# A Nanobody on the Toxin RelE: Reading an Interface Swap by Swap

The target is RelE, the toxin of a bacterial addiction module.

Target sequence: MRVISRKILRDFYSIPKYSDSKIPIEVWFKETSKAFWKSPSDIKEKYRNASFLKDNRIIFNIHGNKYRLIVKIHYNLQTVFIRFIGTHEQYDKIDAEVI

Starting nanobody, numbered straight along the chain: EVQLQASGGGLVQAGGSLRLSCAASGRTFNIYAMAWFRQAPGKEREFVTAISGTKGSTSYTDSVKGRFTISRDNAKNTVYLEMNSLKPEDTAVYYCATGHIALDPDEFNADYAAYWGQGTQVTVSS

Backbone model:
Amino acid sequence: MRVISRKILRDFYSIPKYSDSKIPIEVWFKETSKAFWKSPSDIKEKYRNASFLKDNRIIFNIHGNKYRLIVKIHYNLQTVFIRFIGTHEQYDKIDAEVI
Amino acid sequence: EVQLQASGGGLVQAGGSLRLSCAASGRTFNIYAMAWFRQAPGKEREFVTAISGTKGSTSYTDSVKGRFTISRDNAKNTVYLEMNSLKPEDTAVYYCATGHIALDPDEFNADYAAYWGQGTQVTVSS
């Protein structure tokens, strides 16, 4: 699938205090970029701890429970839009359904 | 979409004061740092100050420390810059900016700015 935008991910893990997210984010990015997901079931098979919201929004756990990655998926376009990347604490202060 | 509207600029005498405002619309800004940059004629845009979204911590460029104060009102989605003891060297267009990741104020530079306001002119006469 096409991931938009890699820049937000690189900006995040380039911050020194978030540098431990680099490898897990790059693993997620490589796996997602190669994936051909047709439905939520395909994602659940690979990412069992992911949370699924309405409007094709998905919350991934990155580096255990330390980081949250929110995406919006367009299955018909085979495109994944990055909506949020942050710590669990930062995530608790946003609304995942609208960010 | 995130939109930023800077206002409050004007003409002021050296030693005077101004208060700039930056109103944000769109998504929640409570976790995102807000920053002020300025650009004098013929110069590159430079960092002035930033304030964190969650902790209220601040960062200032050395030339404005003790004279400028950044603050925010998350209920109004608005950031303020109180400028005191203004100097002719402070003459510039002032831009507010914010990012798409949560940053500490000392980490904020122009490369992390995802959204920019239109700017407001500040002119300090001698």

Every structure and every binding effect described here is computed, not measured; plausible as they may be, they remain predictions.

## Asp11, Lys93 and Lys17 of the target

The first variant carries two swaps in the binder's CDR3, A102P and Y112I. In the starting design, our first reference, Ala102 packs against the target's Gln90 and Tyr112 against its Asp11. With both swaps made, the binder is predicted to form its complex with RelE more readily, so both are carried forward. Pro102 still rests on Gln90, while Ile112 now packs on the target's Ile15, as does the binder's Glu107. A hydrophobic side chain probably suits Ile15, but the two swaps are not separated here.

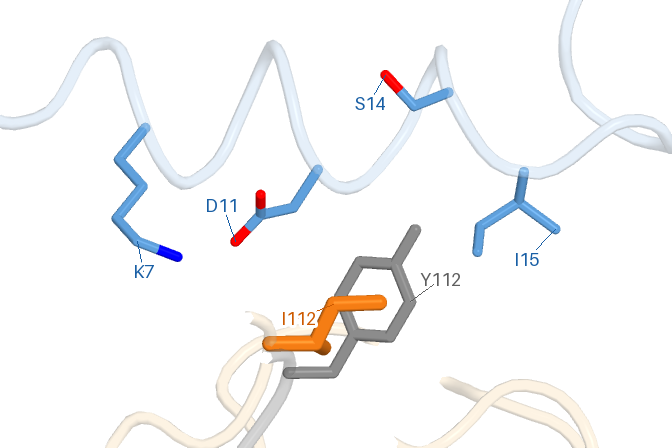
Close-up of Y112I, with the old side chain in gray, the new one in orange, and Lys7, Asp11, Ser14 and Ile15 of the target in blue. Dashes in these pictures mark polar contacts in a single prediction; only those that persist from model to model count as bonds in the text.

The next variant combines Y32Q in CDR1 with T54G in CDR2. In the reference, Tyr32 only grazes the target's Arg83, Phe84 and Ile99, and Thr54 makes a similarly light contact with Lys93. Predicted annotation for the pair: strongly affinity-reducing. The reference stands. The model finds no placement reliable enough to read contacts from. Both swaps give up side-chain surface or aromatic character, a possible reason, though neither can be blamed alone.

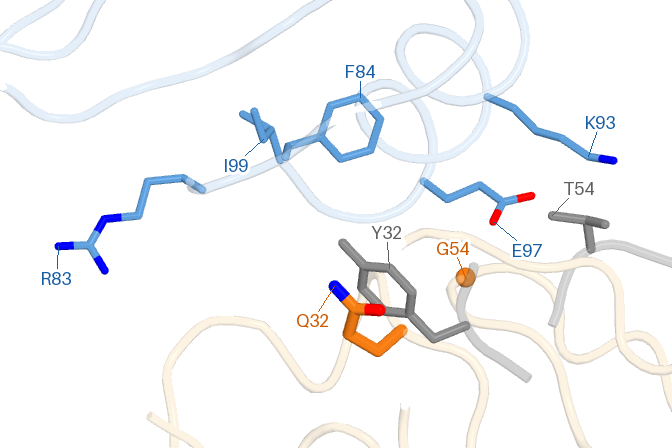
Close-up of Y32Q and T54G, with Arg83, Phe84, Lys93, Glu97 and Ile99 of the target.

D104H changes a single CDR3 residue. Asp104 forms a salt bridge with the target's Lys17. Against the reference, D104H is predicted to leave a much poorer binder, and it is dropped. No trustworthy pose emerges, but the likely reason is charge: histidine lacks the negative charge that pairs with lysine.

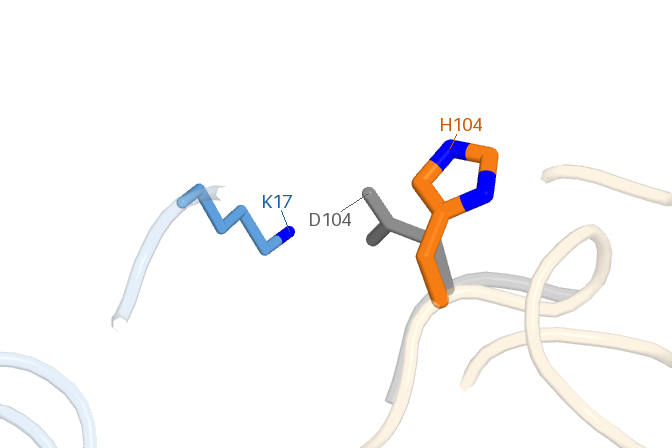
Close-up of D104H, laid onto the earlier design's pose, with Lys17 of the target.

## Gln90 and Lys93 of the target

P102H returns to the CDR3 residue that packs on the target's Gln90. Placed in the reference, it is predicted to shift binding strongly in the unfavorable direction, so Pro102 stays. The modelled complex is too uncertain to show what His102 does. Histidine is bulkier and more polar than either proline or the original alanine, which may be why it fits poorly.

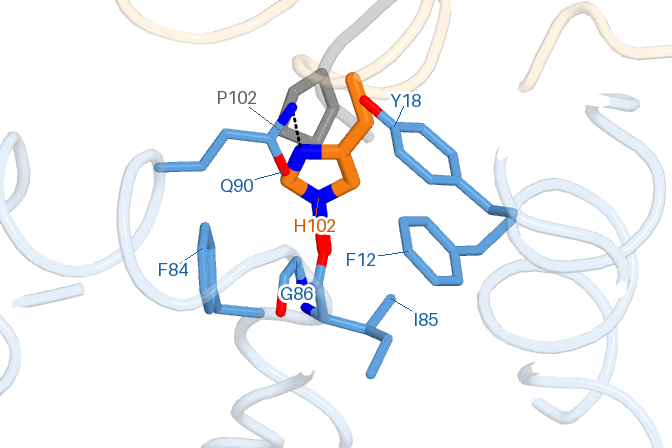
Close-up of P102H, with Phe12, Tyr18, Phe84, Ile85, Gly86 and Gln90 of the target.

N30Q lengthens a CDR1 side chain by one carbon while keeping its amide. Asn30 makes only marginal contact with the target's Lys93. The variant's affinity for RelE is estimated to be close to that of the reference, which is kept. Gln30 holds no lasting contact, while the binder's Thr54 now packs on Lys93. Asn30 probably contributed little to begin with.

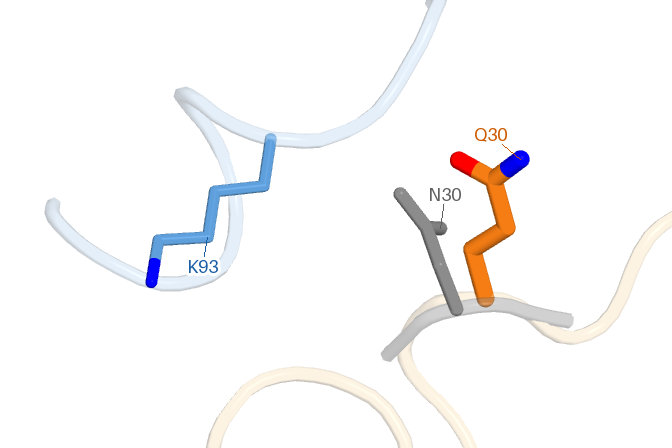
Close-up of N30Q, with Lys93 of the target.

R27V and P102H come together next. Arg27, in CDR1, sits near the target's Arg83, where like charges should repel; Pro102 packs on Gln90. If the reference undergoes both swaps, its complex with RelE is predicted to form far less readily, and neither is kept. Again the pose is unreliable. Since P102H alone already had a large predicted cost, this variant says little about removing the charge at position 27.

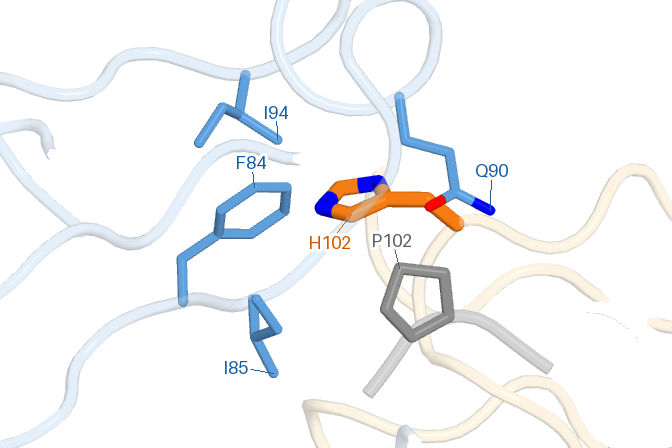
Close-up of P102H in the paired variant, with Phe84, Ile85, Gln90 and Ile94 of the target.

## Ile8 and Lys7 of the target

Two CDR3 swaps follow, H100R and N109T. His100 packs on the target's Lys7 and Ile8 and hydrogen-bonds to Asp11; Asn109 has no steady contact. Predicted annotation for the pair: affinity-enhancing. Both enter the reference. Arg100 keeps Ile8 and gains a side-chain hydrogen bond to the backbone of Ile82, though it now lies near the like-charged Arg83. Thr109 still touches nothing steadily. The new hydrogen bond may help, but N109T could also contribute.

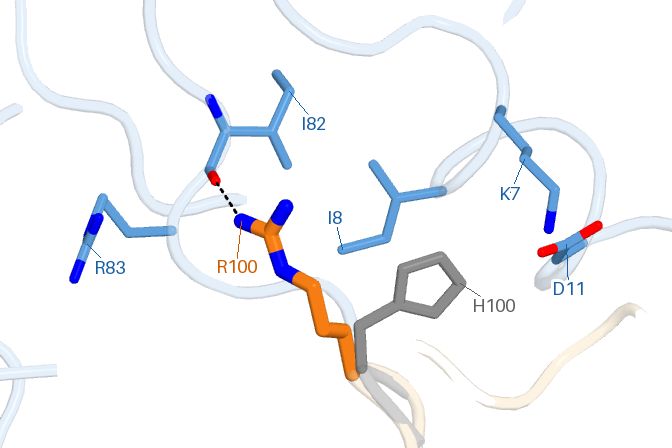
Close-up of H100R, with Lys7, Ile8, Asp11, Ile82 and Arg83 of the target.

T54S and D111G trim one residue in CDR2 and one in CDR3. Thr54 brushes the target's Lys93, and Asp111 offers a backbone hydrogen bond to Lys7. Against the reference, the pair is predicted to leave a poorer binder, and the reference is unchanged. Yet Ser54 still brushes Lys93 and Gly111 keeps its backbone bond, so the contacts do not explain the loss.

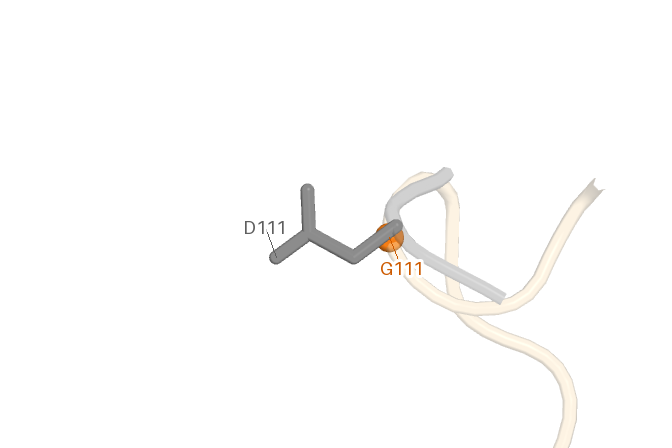
Close-up of D111G, where no target residue is close enough to be drawn.

## Phe84 and Ile94 of the target

I31T in CDR1 is paired with E107S in CDR3. Ile31 packs on the target's Phe84, Lys93 and Ile94, while Glu107 forms a salt bridge with Lys17. Placed in the reference, the two swaps are predicted to shift binding strongly and unfavorably; both are set aside. The model gives no dependable pose. Threonine is more polar than isoleucine and serine carries no charge, so either change could plausibly hurt.

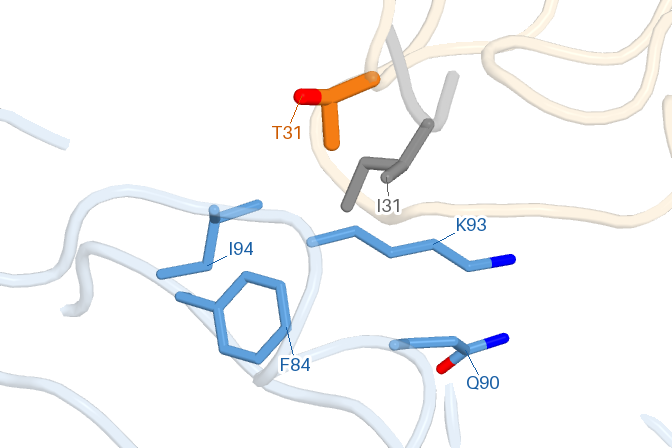
Close-up of I31T, with Phe84, Gln90, Lys93 and Ile94 of the target.

G99T adds a side chain near the start of CDR3, where Gly99 has no steady contact with the target. The variant's affinity is estimated to be higher than that of the reference, and Thr99 is carried forward. It makes no steady contact either, so the interface offers no explanation.

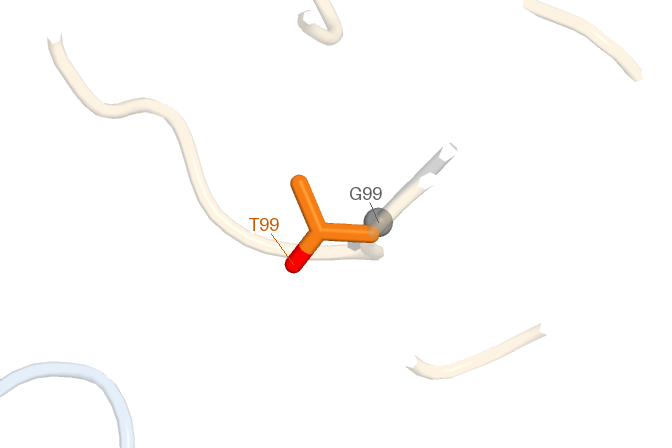
Close-up of G99T, where no target residue is close enough to be drawn.

I31A tests the CDR1 position alone. In the current reference, Ile31 packs on the target's Phe84 and Ile94. With this swap, the complex is predicted to form much less readily, so Ile31 remains. Ala31 merely skims Ile94. Tyr32 picks up Ile99, but the binder's Glu1 loses its salt bridge with Arg83, and Arg100 loses both its bond to the Ile82 backbone and its closeness to Arg83. Alanine's smaller hydrophobic surface is the likely root.

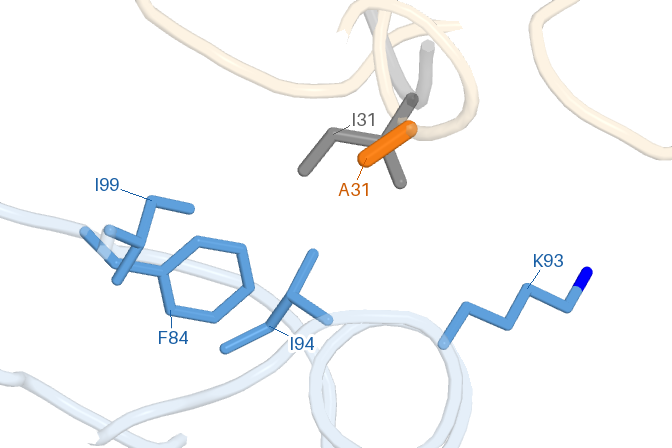
Close-up of I31A, with Phe84, Lys93, Ile94 and Ile99 of the target.

I31Y and Y32W put two aromatic residues side by side in CDR1. Before the swaps, Ile31 packs on the target's Phe84 and Ile94, and Tyr32 grazes Arg83, Phe84 and Ile99. Predicted annotation for the pair: affinity-neutral. The reference is retained. Tyr31 packs on Ile94 and Ile99 and hydrogen-bonds to the backbone of Asp95; Trp32 packs on Ile99. In CDR3, Pro102 reaches Phe12 and Ala113 gains a backbone hydrogen bond to Lys7, but Leu103 no longer packs on Ile15. Gains and losses may roughly cancel.

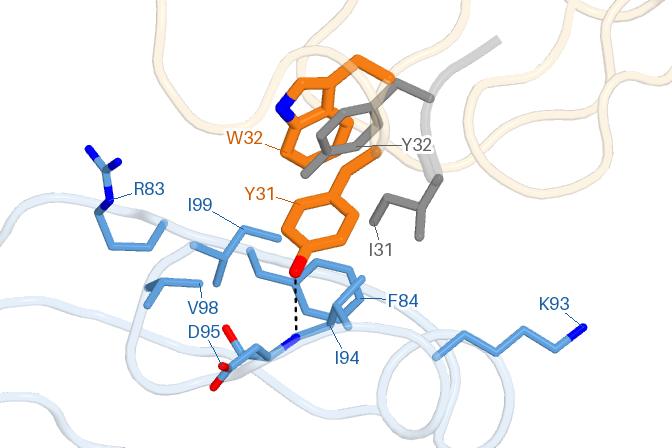
Close-up of I31Y and Y32W, with Arg83, Phe84, Lys93, Ile94, Asp95, Val98 and Ile99 of the target.

## Ile15, Asp11 and Lys7 of the target

L103N changes a CDR3 leucine that packs on the target's Ile15. Against the reference, it is predicted to leave a much poorer binder, and Leu103 stays. Asn103 has only a faint contact with Ile15, and Glu1 loses its salt bridge with Arg83. A polar amide is probably a poor partner for isoleucine.

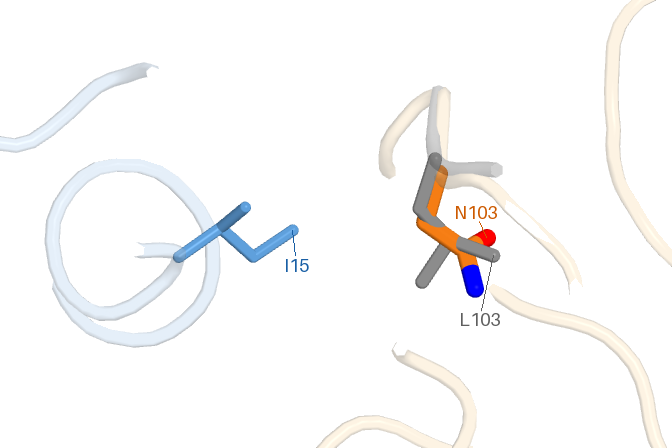
Close-up of L103N, with Ile15 of the target.

I101V and E107D each shorten a CDR3 side chain by one carbon. Ile101 packs on the target's Ile8, Asp11 and Phe12; Glu107 packs on Ile15 and forms a salt bridge with Lys17. Placed in the reference, the pair is predicted to shift binding unfavorably, and it is not adopted. Val101 and Asp107 keep all those contacts. Elsewhere, Glu1 loses Arg83, and Arg100 trades its Ile82 bond and its place near Arg83 for a salt bridge with Asp11 and packing on the like-charged Lys7. This mixed picture gives no clear cause.

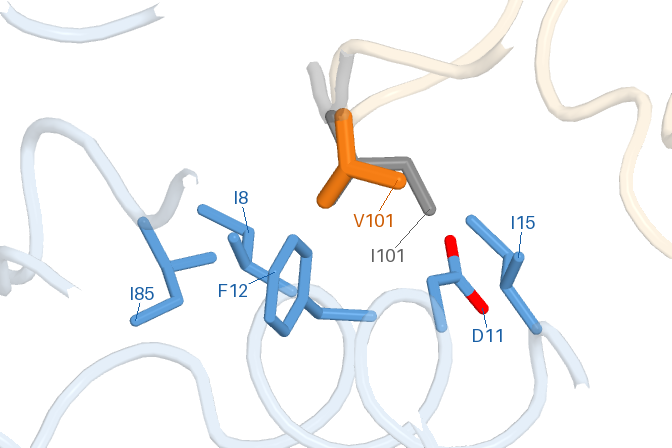
Close-up of I101V, with Ile8, Asp11, Phe12, Ile15 and Ile85 of the target.

D111Y revisits the CDR3 residue whose backbone hydrogen-bonds to the target's Lys7. The variant's affinity is estimated to be higher than that of the reference, and Tyr111 is carried forward. The backbone bond persists, and the tyrosine side chain also packs on Lys7. Phe29 gains Val98, while Ile31 loses Phe84. The larger aromatic surface against Lys7 is a reasonable explanation.

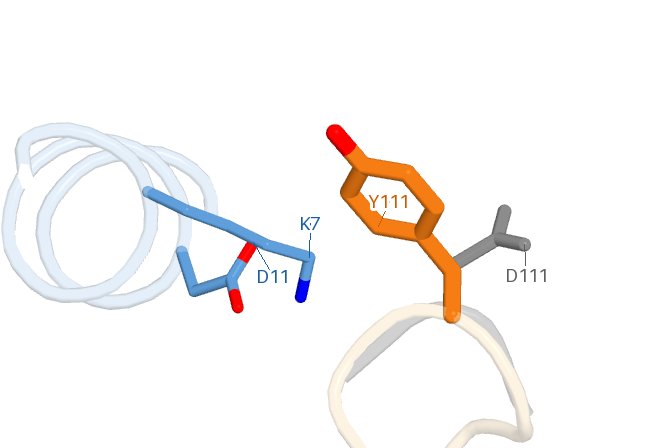
Close-up of D111Y, with Lys7 and Asp11 of the target.

I112G removes the CDR3 side chain that packs on the target's Asp11 and Ile15. If the reference undergoes this swap, its complex is predicted to form far less readily, so Ile112 is kept. Gly112 makes no steady contact and the whole pose moves. Tyr111 now packs on Ile15, while Arg27 leaves Arg57 and loses its side-chain bond to the Val98 backbone, and Phe29 loses Val98. Without a side chain, glycine cannot supply the lost packing.

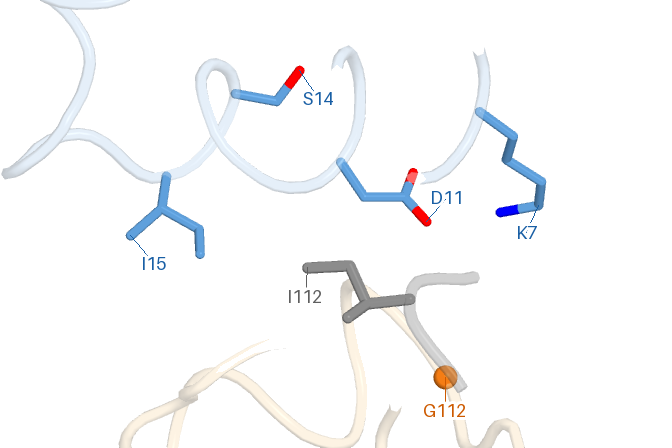
Close-up of I112G, with Lys7, Asp11, Ser14 and Ile15 of the target.

## The assembled interface

The best design overall is the reference that carries D111Y, together with A102P, Y112I, H100R, N109T and G99T. It is predicted to bind far better than the starting nanobody.

Final design: EVQLQASGGGLVQAGGSLRLSCAASGRTFNIYAMAWFRQAPGKEREFVTAISGTKGSTSYTDSVKGRFTISRDNAKNTVYLEMNSLKPEDTAVYYCATTRIPLDPDEFTAYIAAYWGQGTQVTVSS

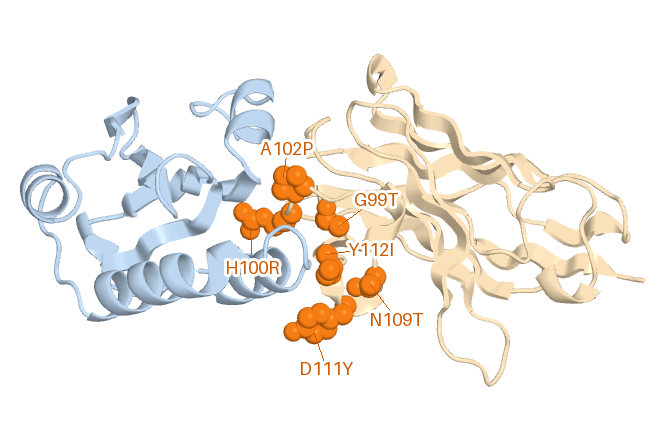
The whole final complex, with the target in pale blue, the binder in pale orange, and the side chains that differ from the start as orange spheres.

## What RelE wants from a binder

The predictions favor hydrophobic side chains at binder positions 103 and 112, facing the target's Ile15: asparagine at 103 and glycine at 112 each carry a large predicted cost. Position 31 calls for a sizeable hydrophobic or aromatic group near Ile94. Alanine is costly there, while tyrosine holds level, though only when tested with Y32W.

Lys17 asks for negative charge, most clearly from Asp104. Glu107 also pairs with it, but was changed only alongside other residues. Position 102 favors compact, nonpolar proline over histidine. At 111, tyrosine adds packing on Lys7 to a backbone bond that glycine also keeps.

Some lessons stay open. Arg100 arrived with N109T, so its share of the gain is unknown, and Thr99 helps for reasons the contacts do not show. Overall, the predictions advise against polar or shrunken side chains where the binder meets Ile15 and Ile94, and against losing the negative charge at 104.